User: The target is a FixG Ig-like domain-containing protein from Pseudoalteromonas.

Target sequence: MLTWLLQRTPIEVSVLRDRNALYRVNFEGLVENPYTLTIINKTQQLVHYRVAISGLDVAKLQSPQLTAVEAGQMKRIPVTVVADGYDLPNKLNALDFVSTAEEDHSIKASISSVFYRD

Starting minibinder: NALEAFLELQELSEYVMEIVFYLVRMGNEDAALRLYEAFEEYHRERMEEIEEEREEEEEEERRAAAAASQ

Advisor: All structures and binding changes discussed here are computed predictions, with no measurement to confirm them.

User: What does Ser13Asn do in the binder's first helix?

Advisor: It is expected to help greatly, and becomes the baseline. Ser13 only grazes the target's Ile111, whereas Asn13 rests against it and hydrogen bonds to the backbone of Ser112. The binder's Glu14 also gains hydrogen bonds to Ser112, so the longer amide probably helps anchor the helix along this strand.

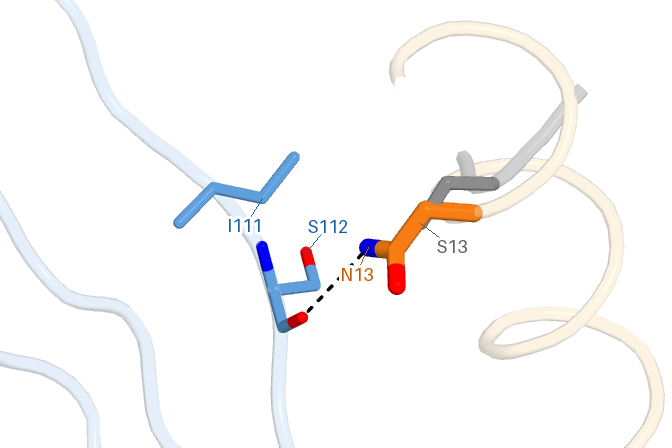
Ser13Asn beside target Ile111 and Ser112, with the old side chain gray, the new one orange and target residues blue. Each close-up shows one of several predicted models, with close polar atoms joined by dashes; some don't hold up in repeat predictions, and the text doesn't count them.

User: And Glu58Arg, in the second helix?

Advisor: No real change is expected, so the baseline stays. Glu58 just brushes the target's Gln73. Arginine forms a salt bridge with Glu70, bonds to the Ala71 backbone and lies against Gly72 and Gln73, yet these contacts bring no clear gain.

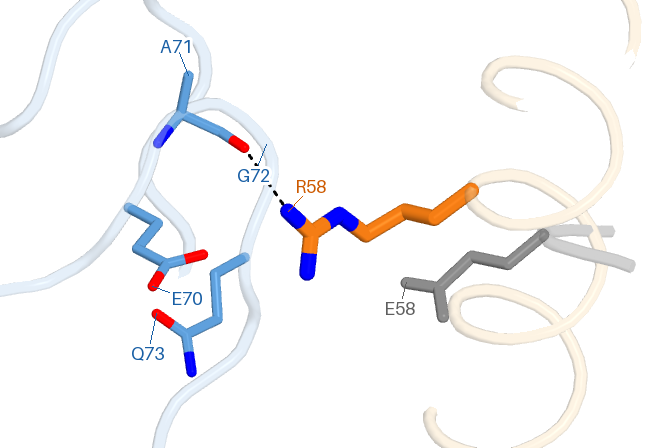
Glu58Arg with target Glu70, Ala71, Gly72 and Gln73.

User: How does Phe21Met fare?

Advisor: It is predicted to be neutral and is not kept. The ring covers the target's Leu92, Asn93, Ala94 and Val114, while methionine reaches only Asn93 and Ala94. Partial hydrophobic cover apparently suffices.

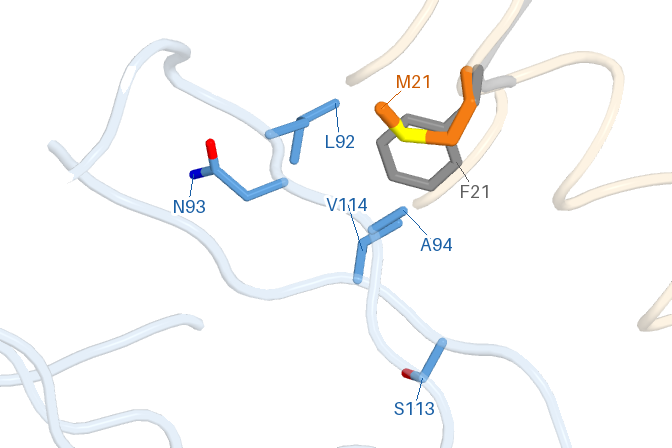
Phe21Met with target Leu92, Asn93, Ala94 and Val114.

User: What about Phe6Tyr/Glu58Asp?

Advisor: The pair is expected to hurt. Phe6 sits against the target's Glu12, Val13, Ser14, Thr38 and Ile40, but tyrosine retains only Ile40. Position 58 skims Gln73 either way, so a poorly accommodated hydroxyl is the likelier cause, though neither mutation is isolated.

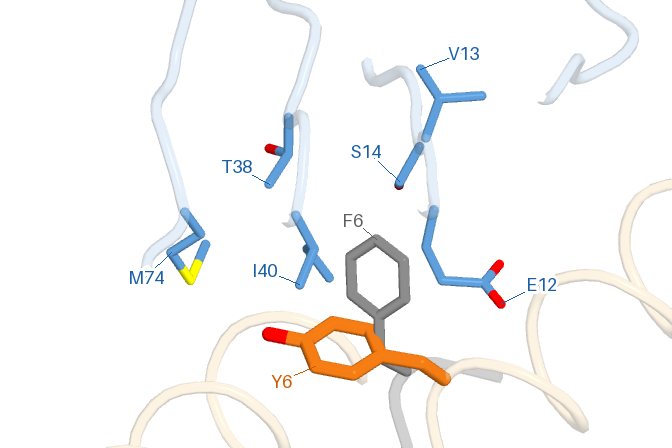
Phe6Tyr with target Glu12, Val13, Ser14, Thr38 and Ile40.

User: Next, Val20Tyr/Ala32Leu?

Advisor: These are expected to hurt badly. Both original residues lightly touch the target's Leu92, and with the larger ones the binder cannot be placed reliably. Crowding is plausible, but there are no dependable contacts to show it.

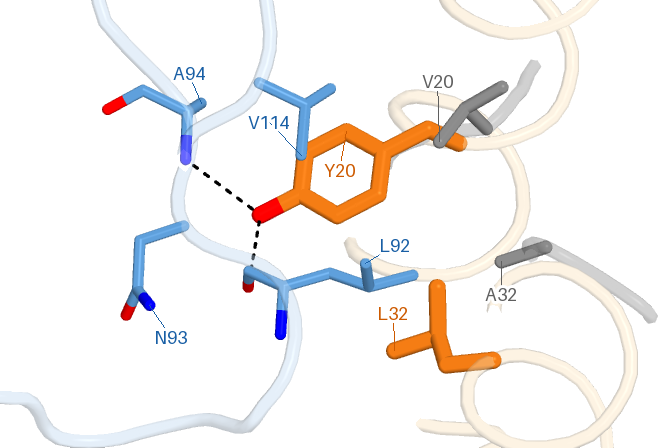
Val20Tyr/Ala32Leu with target Leu92, Asn93, Ala94 and Val114.

User: What happens with Phe6Asp?

Advisor: A large loss of binding is predicted. Aspartate holds none of the ring's contacts, the binder shifts, and its Leu7 and Gln10 come away from the target's Glu12 and Ile111. A short acid likely cannot fill this site, and may repel Glu12.

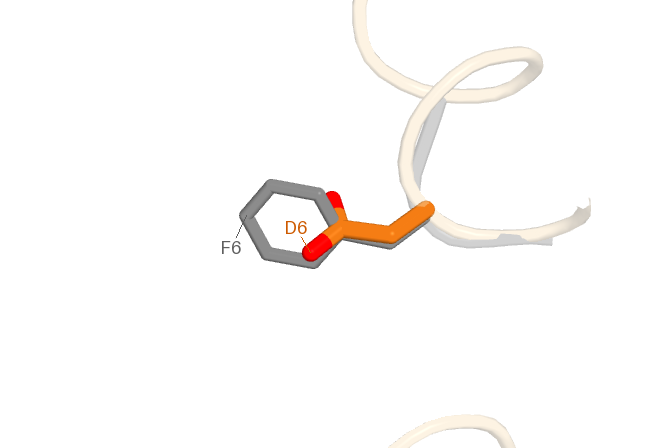
Phe6Asp, with the old binder overlaid on the new pose and no target residue near enough to draw.

User: And Glu14Thr/Arg44Trp?

Advisor: Together they are expected to hurt. Threonine loses Glu14's hydrogen bonds to the target's Ser112. Tryptophan still lies against Leu16 and Arg19 but gives up Arg44's bond to the Arg17 backbone. Either loss could be responsible.

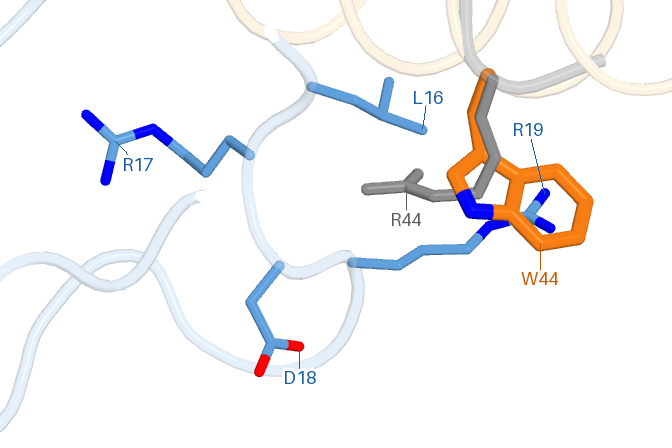
Arg44Trp with target Leu16, Arg17, Asp18 and Arg19.

User: What does Glu14Leu do alone?

Advisor: It is expected to hurt severely. Glutamate bonds to both the backbone and side chain of the target's Ser112, while leucine makes no lasting contact. Threonine loses these bonds too, suggesting that this position needs reach as well as polarity.

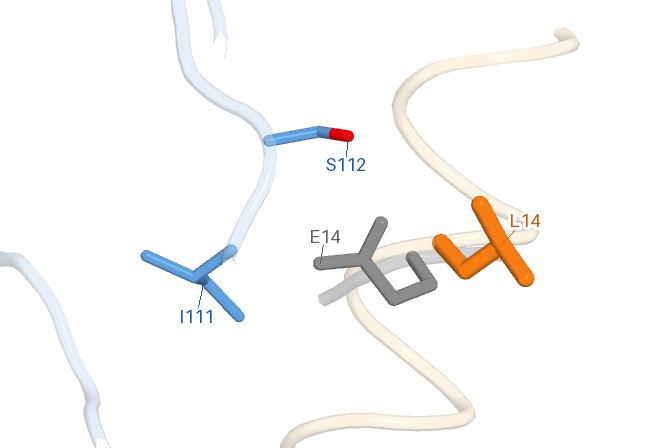
Glu14Leu with target Ile111 and Ser112.

User: How about Glu29Asp/Glu61Val?

Advisor: Predicted binding falls sharply. Glu29 hydrogen bonds to the backbone of the target's Lys91 and Leu92. With aspartate the binder docks differently, putting that residue by Arg17, Ser113 and Val114. Position 61 has no stable contact before or after, so shortening residue 29 is the likelier cause.

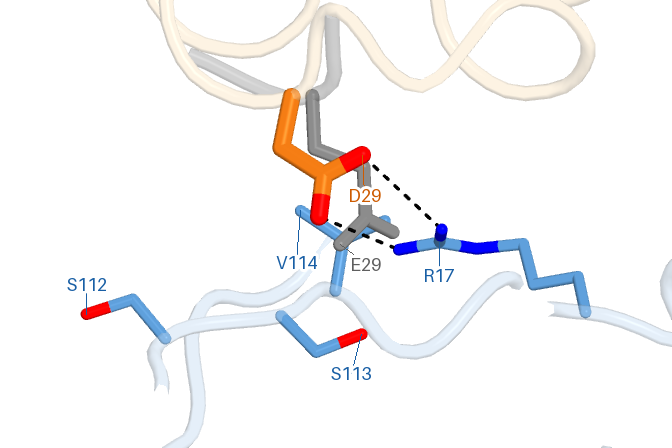
Glu29Asp with target Arg17, Ser112, Ser113 and Val114, the old binder overlaid on the new pose.

User: And Val20Phe/Glu29Pro?

Advisor: This candidate is expected to hurt a great deal, and yields no trustworthy binding arrangement. Proline cannot reproduce Glu29's bonds and may distort the helix, while phenylalanine may crowd the target's Leu92. Their effects cannot be separated.

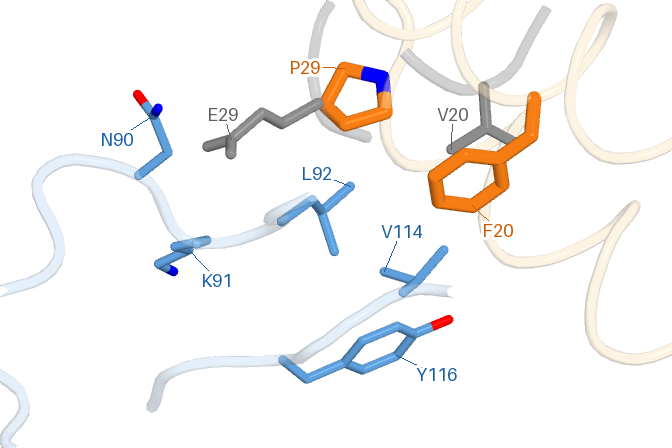
Val20Phe/Glu29Pro with target Asn90, Lys91, Leu92, Val114 and Tyr116.

User: What comes of Phe21Met/Glu29Asn?

Advisor: The combination is expected to hurt. Met21 keeps only the target's Ala94, and Asn29 loses hold of Lys91 and Leu92. Since Phe21Met alone looks neutral, this points to position 29, where asparagine is probably too short.

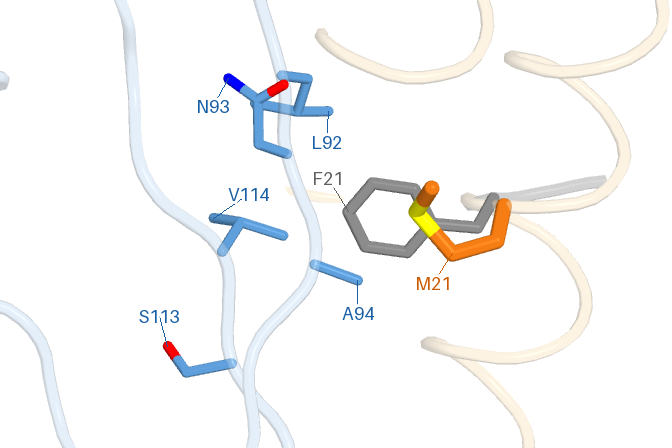
Phe21Met with target Leu92, Asn93, Ala94 and Val114.

User: What about Leu7Ile/Arg54Tyr?

Advisor: This pair is expected to help and becomes the baseline. Isoleucine meets the target's Glu12 as leucine does. Tyrosine preserves Arg54's hydrogen bond to the Gly72 backbone and adds contact with Ile40 and Met74. An aromatic ring on those hydrophobic side chains plausibly explains the gain, although neither mutation appears alone.

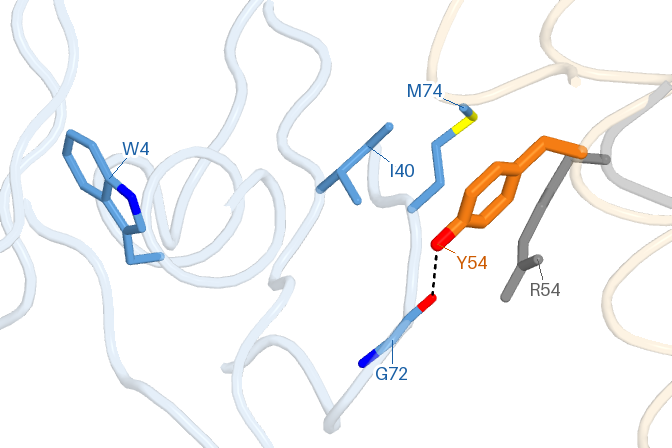
Arg54Tyr with target Trp4, Ile40, Gly72 and Met74.

User: How does Ala32Ile/Glu51Met do?

Advisor: It is expected to hurt heavily. Glu51 forms a salt bridge with the target's Arg76, bonds to Thr38 and touches Met74. In the candidate the binder moves, leaving Met51 loosely near Leu92, Ala94 and Val114, and Ile32 near Lys42 instead of Leu92. The lost charge pair, added bulk at 32, or both could be to blame.

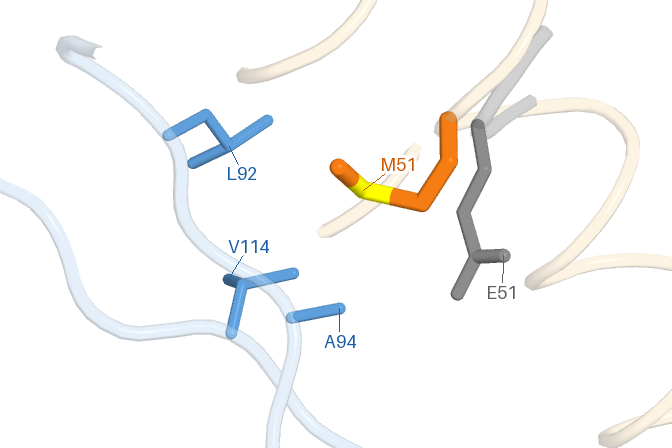
Glu51Met with target Leu92, Ala94 and Val114, the old binder overlaid on the new pose.

User: And Glu37Met/Glu58Arg?

Advisor: These are expected to help, and both enter the baseline. Glu37 has no stable partner, whereas methionine reaches the target's hydrophobic Leu22. Position 58 goes from grazing Gly72 to bonding with the backbone of Ala71 and Gly72. Glu58Arg looks neutral on the earlier baseline, which hints at Met37, but arginine now neighbors the binder's Tyr54 and may contribute too.

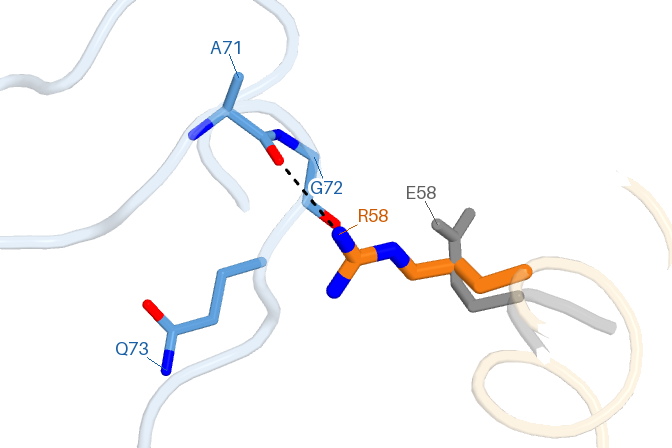
Glu58Arg with target Ala71, Gly72 and Gln73.

User: What does Asn13His change?

Advisor: Predicted binding holds level, so Asn13 stays. Histidine keeps both the contact with the target's Ile111 and the bond to the Ser112 backbone, apparently filling the same role.

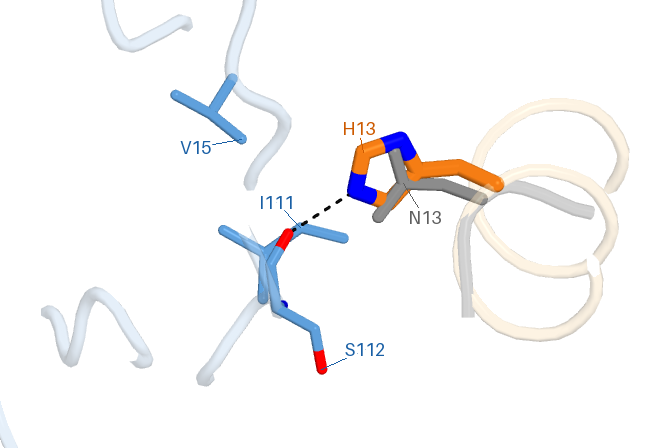
Asn13His with target Val15, Ile111 and Ser112.

User: And Glu55Gln?

Advisor: It should make little difference and is not adopted. Both side chains only brush the target's Met74, so the charge seems unimportant here.

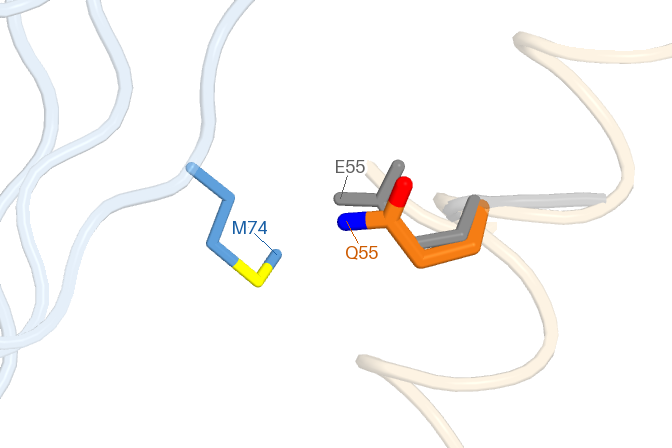
Glu55Gln with target Met74.

User: How about Met17His/Phe21Met?

Advisor: The expected effect is neutral, leaving the baseline in place. Histidine keeps Met17's contacts with the target's Ser112 and Ser113 and adds a bond to the Ser113 backbone, while Met21 retains only Ala94. Both changes may be minor, or they may offset each other.

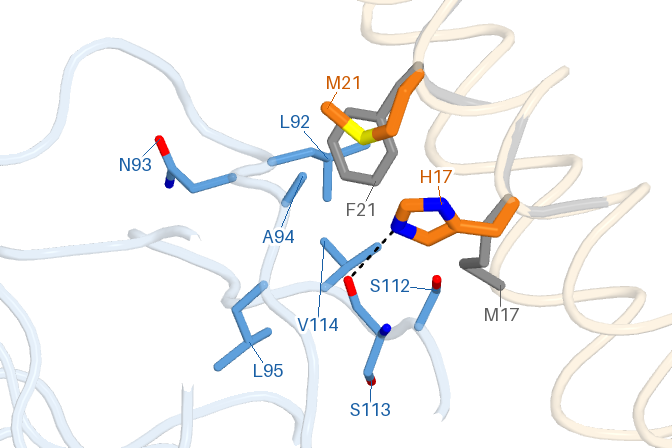
Met17His/Phe21Met with target Leu92, Asn93, Ala94, Ser112, Ser113 and Val114.

User: What about Glu11Phe?

Advisor: It is expected neither to help nor to hurt, and is not carried forward. Glutamate skims the target's Trp4 and Leu6, while phenylalanine leans on Thr3. Contact so near the chain's end seems to add little.

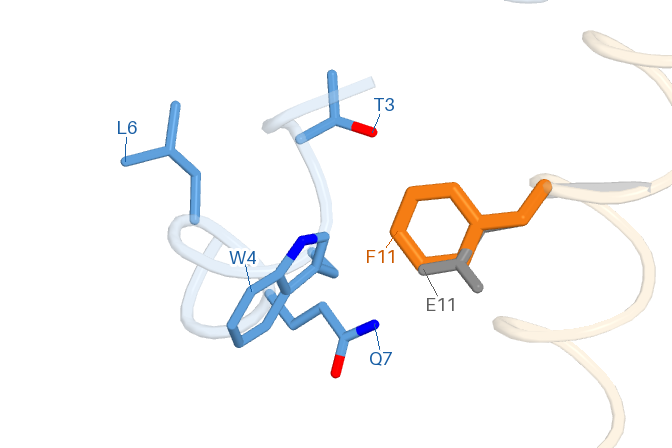
Glu11Phe with target Thr3, Trp4, Leu6 and Gln7.

User: Which design is best overall, and what does this target want from a binder?

Advisor: The best carries Leu7Ile/Ser13Asn/Glu37Met/Arg54Tyr/Glu58Arg and is predicted to bind far better than the start.

Final sequence: NALEAFIELQELNEYVMEIVFYLVRMGNEDAALRLYMAFEEYHRERMEEIEEEYEEEREEERRAAAAASQ

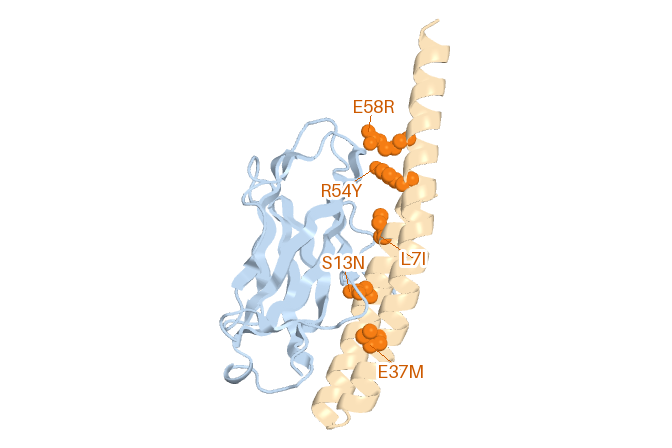
The final complex, with the target pale blue, the binder pale orange and side chains that differ from the start as orange spheres.

The predictions favor polar side chains that reach the target's exposed backbone: asparagine or histidine at binder position 13 and glutamate at 14 for Ser112, and glutamate at 29 for Lys91 and Leu92. They also favor phenylalanine at 6, over the target's Val13 and Ile40.

With less certainty, since these positions change only in pairs, they favor Tyr54 against the target's Ile40 and Met74, Met37 against Leu22, Arg58 at Ala71 and Gly72, Glu51 opposite Arg76, and Arg44 at the Arg17 backbone. Binder positions 11, 17, 21 and 55 tolerate the substitutions tried.

The changes to avoid are an acid at 6 or leucine at 14, and probably tyrosine at 6, shorter residues at 14 or 29, and extra bulk at 20 or 32 beside the target's Leu92.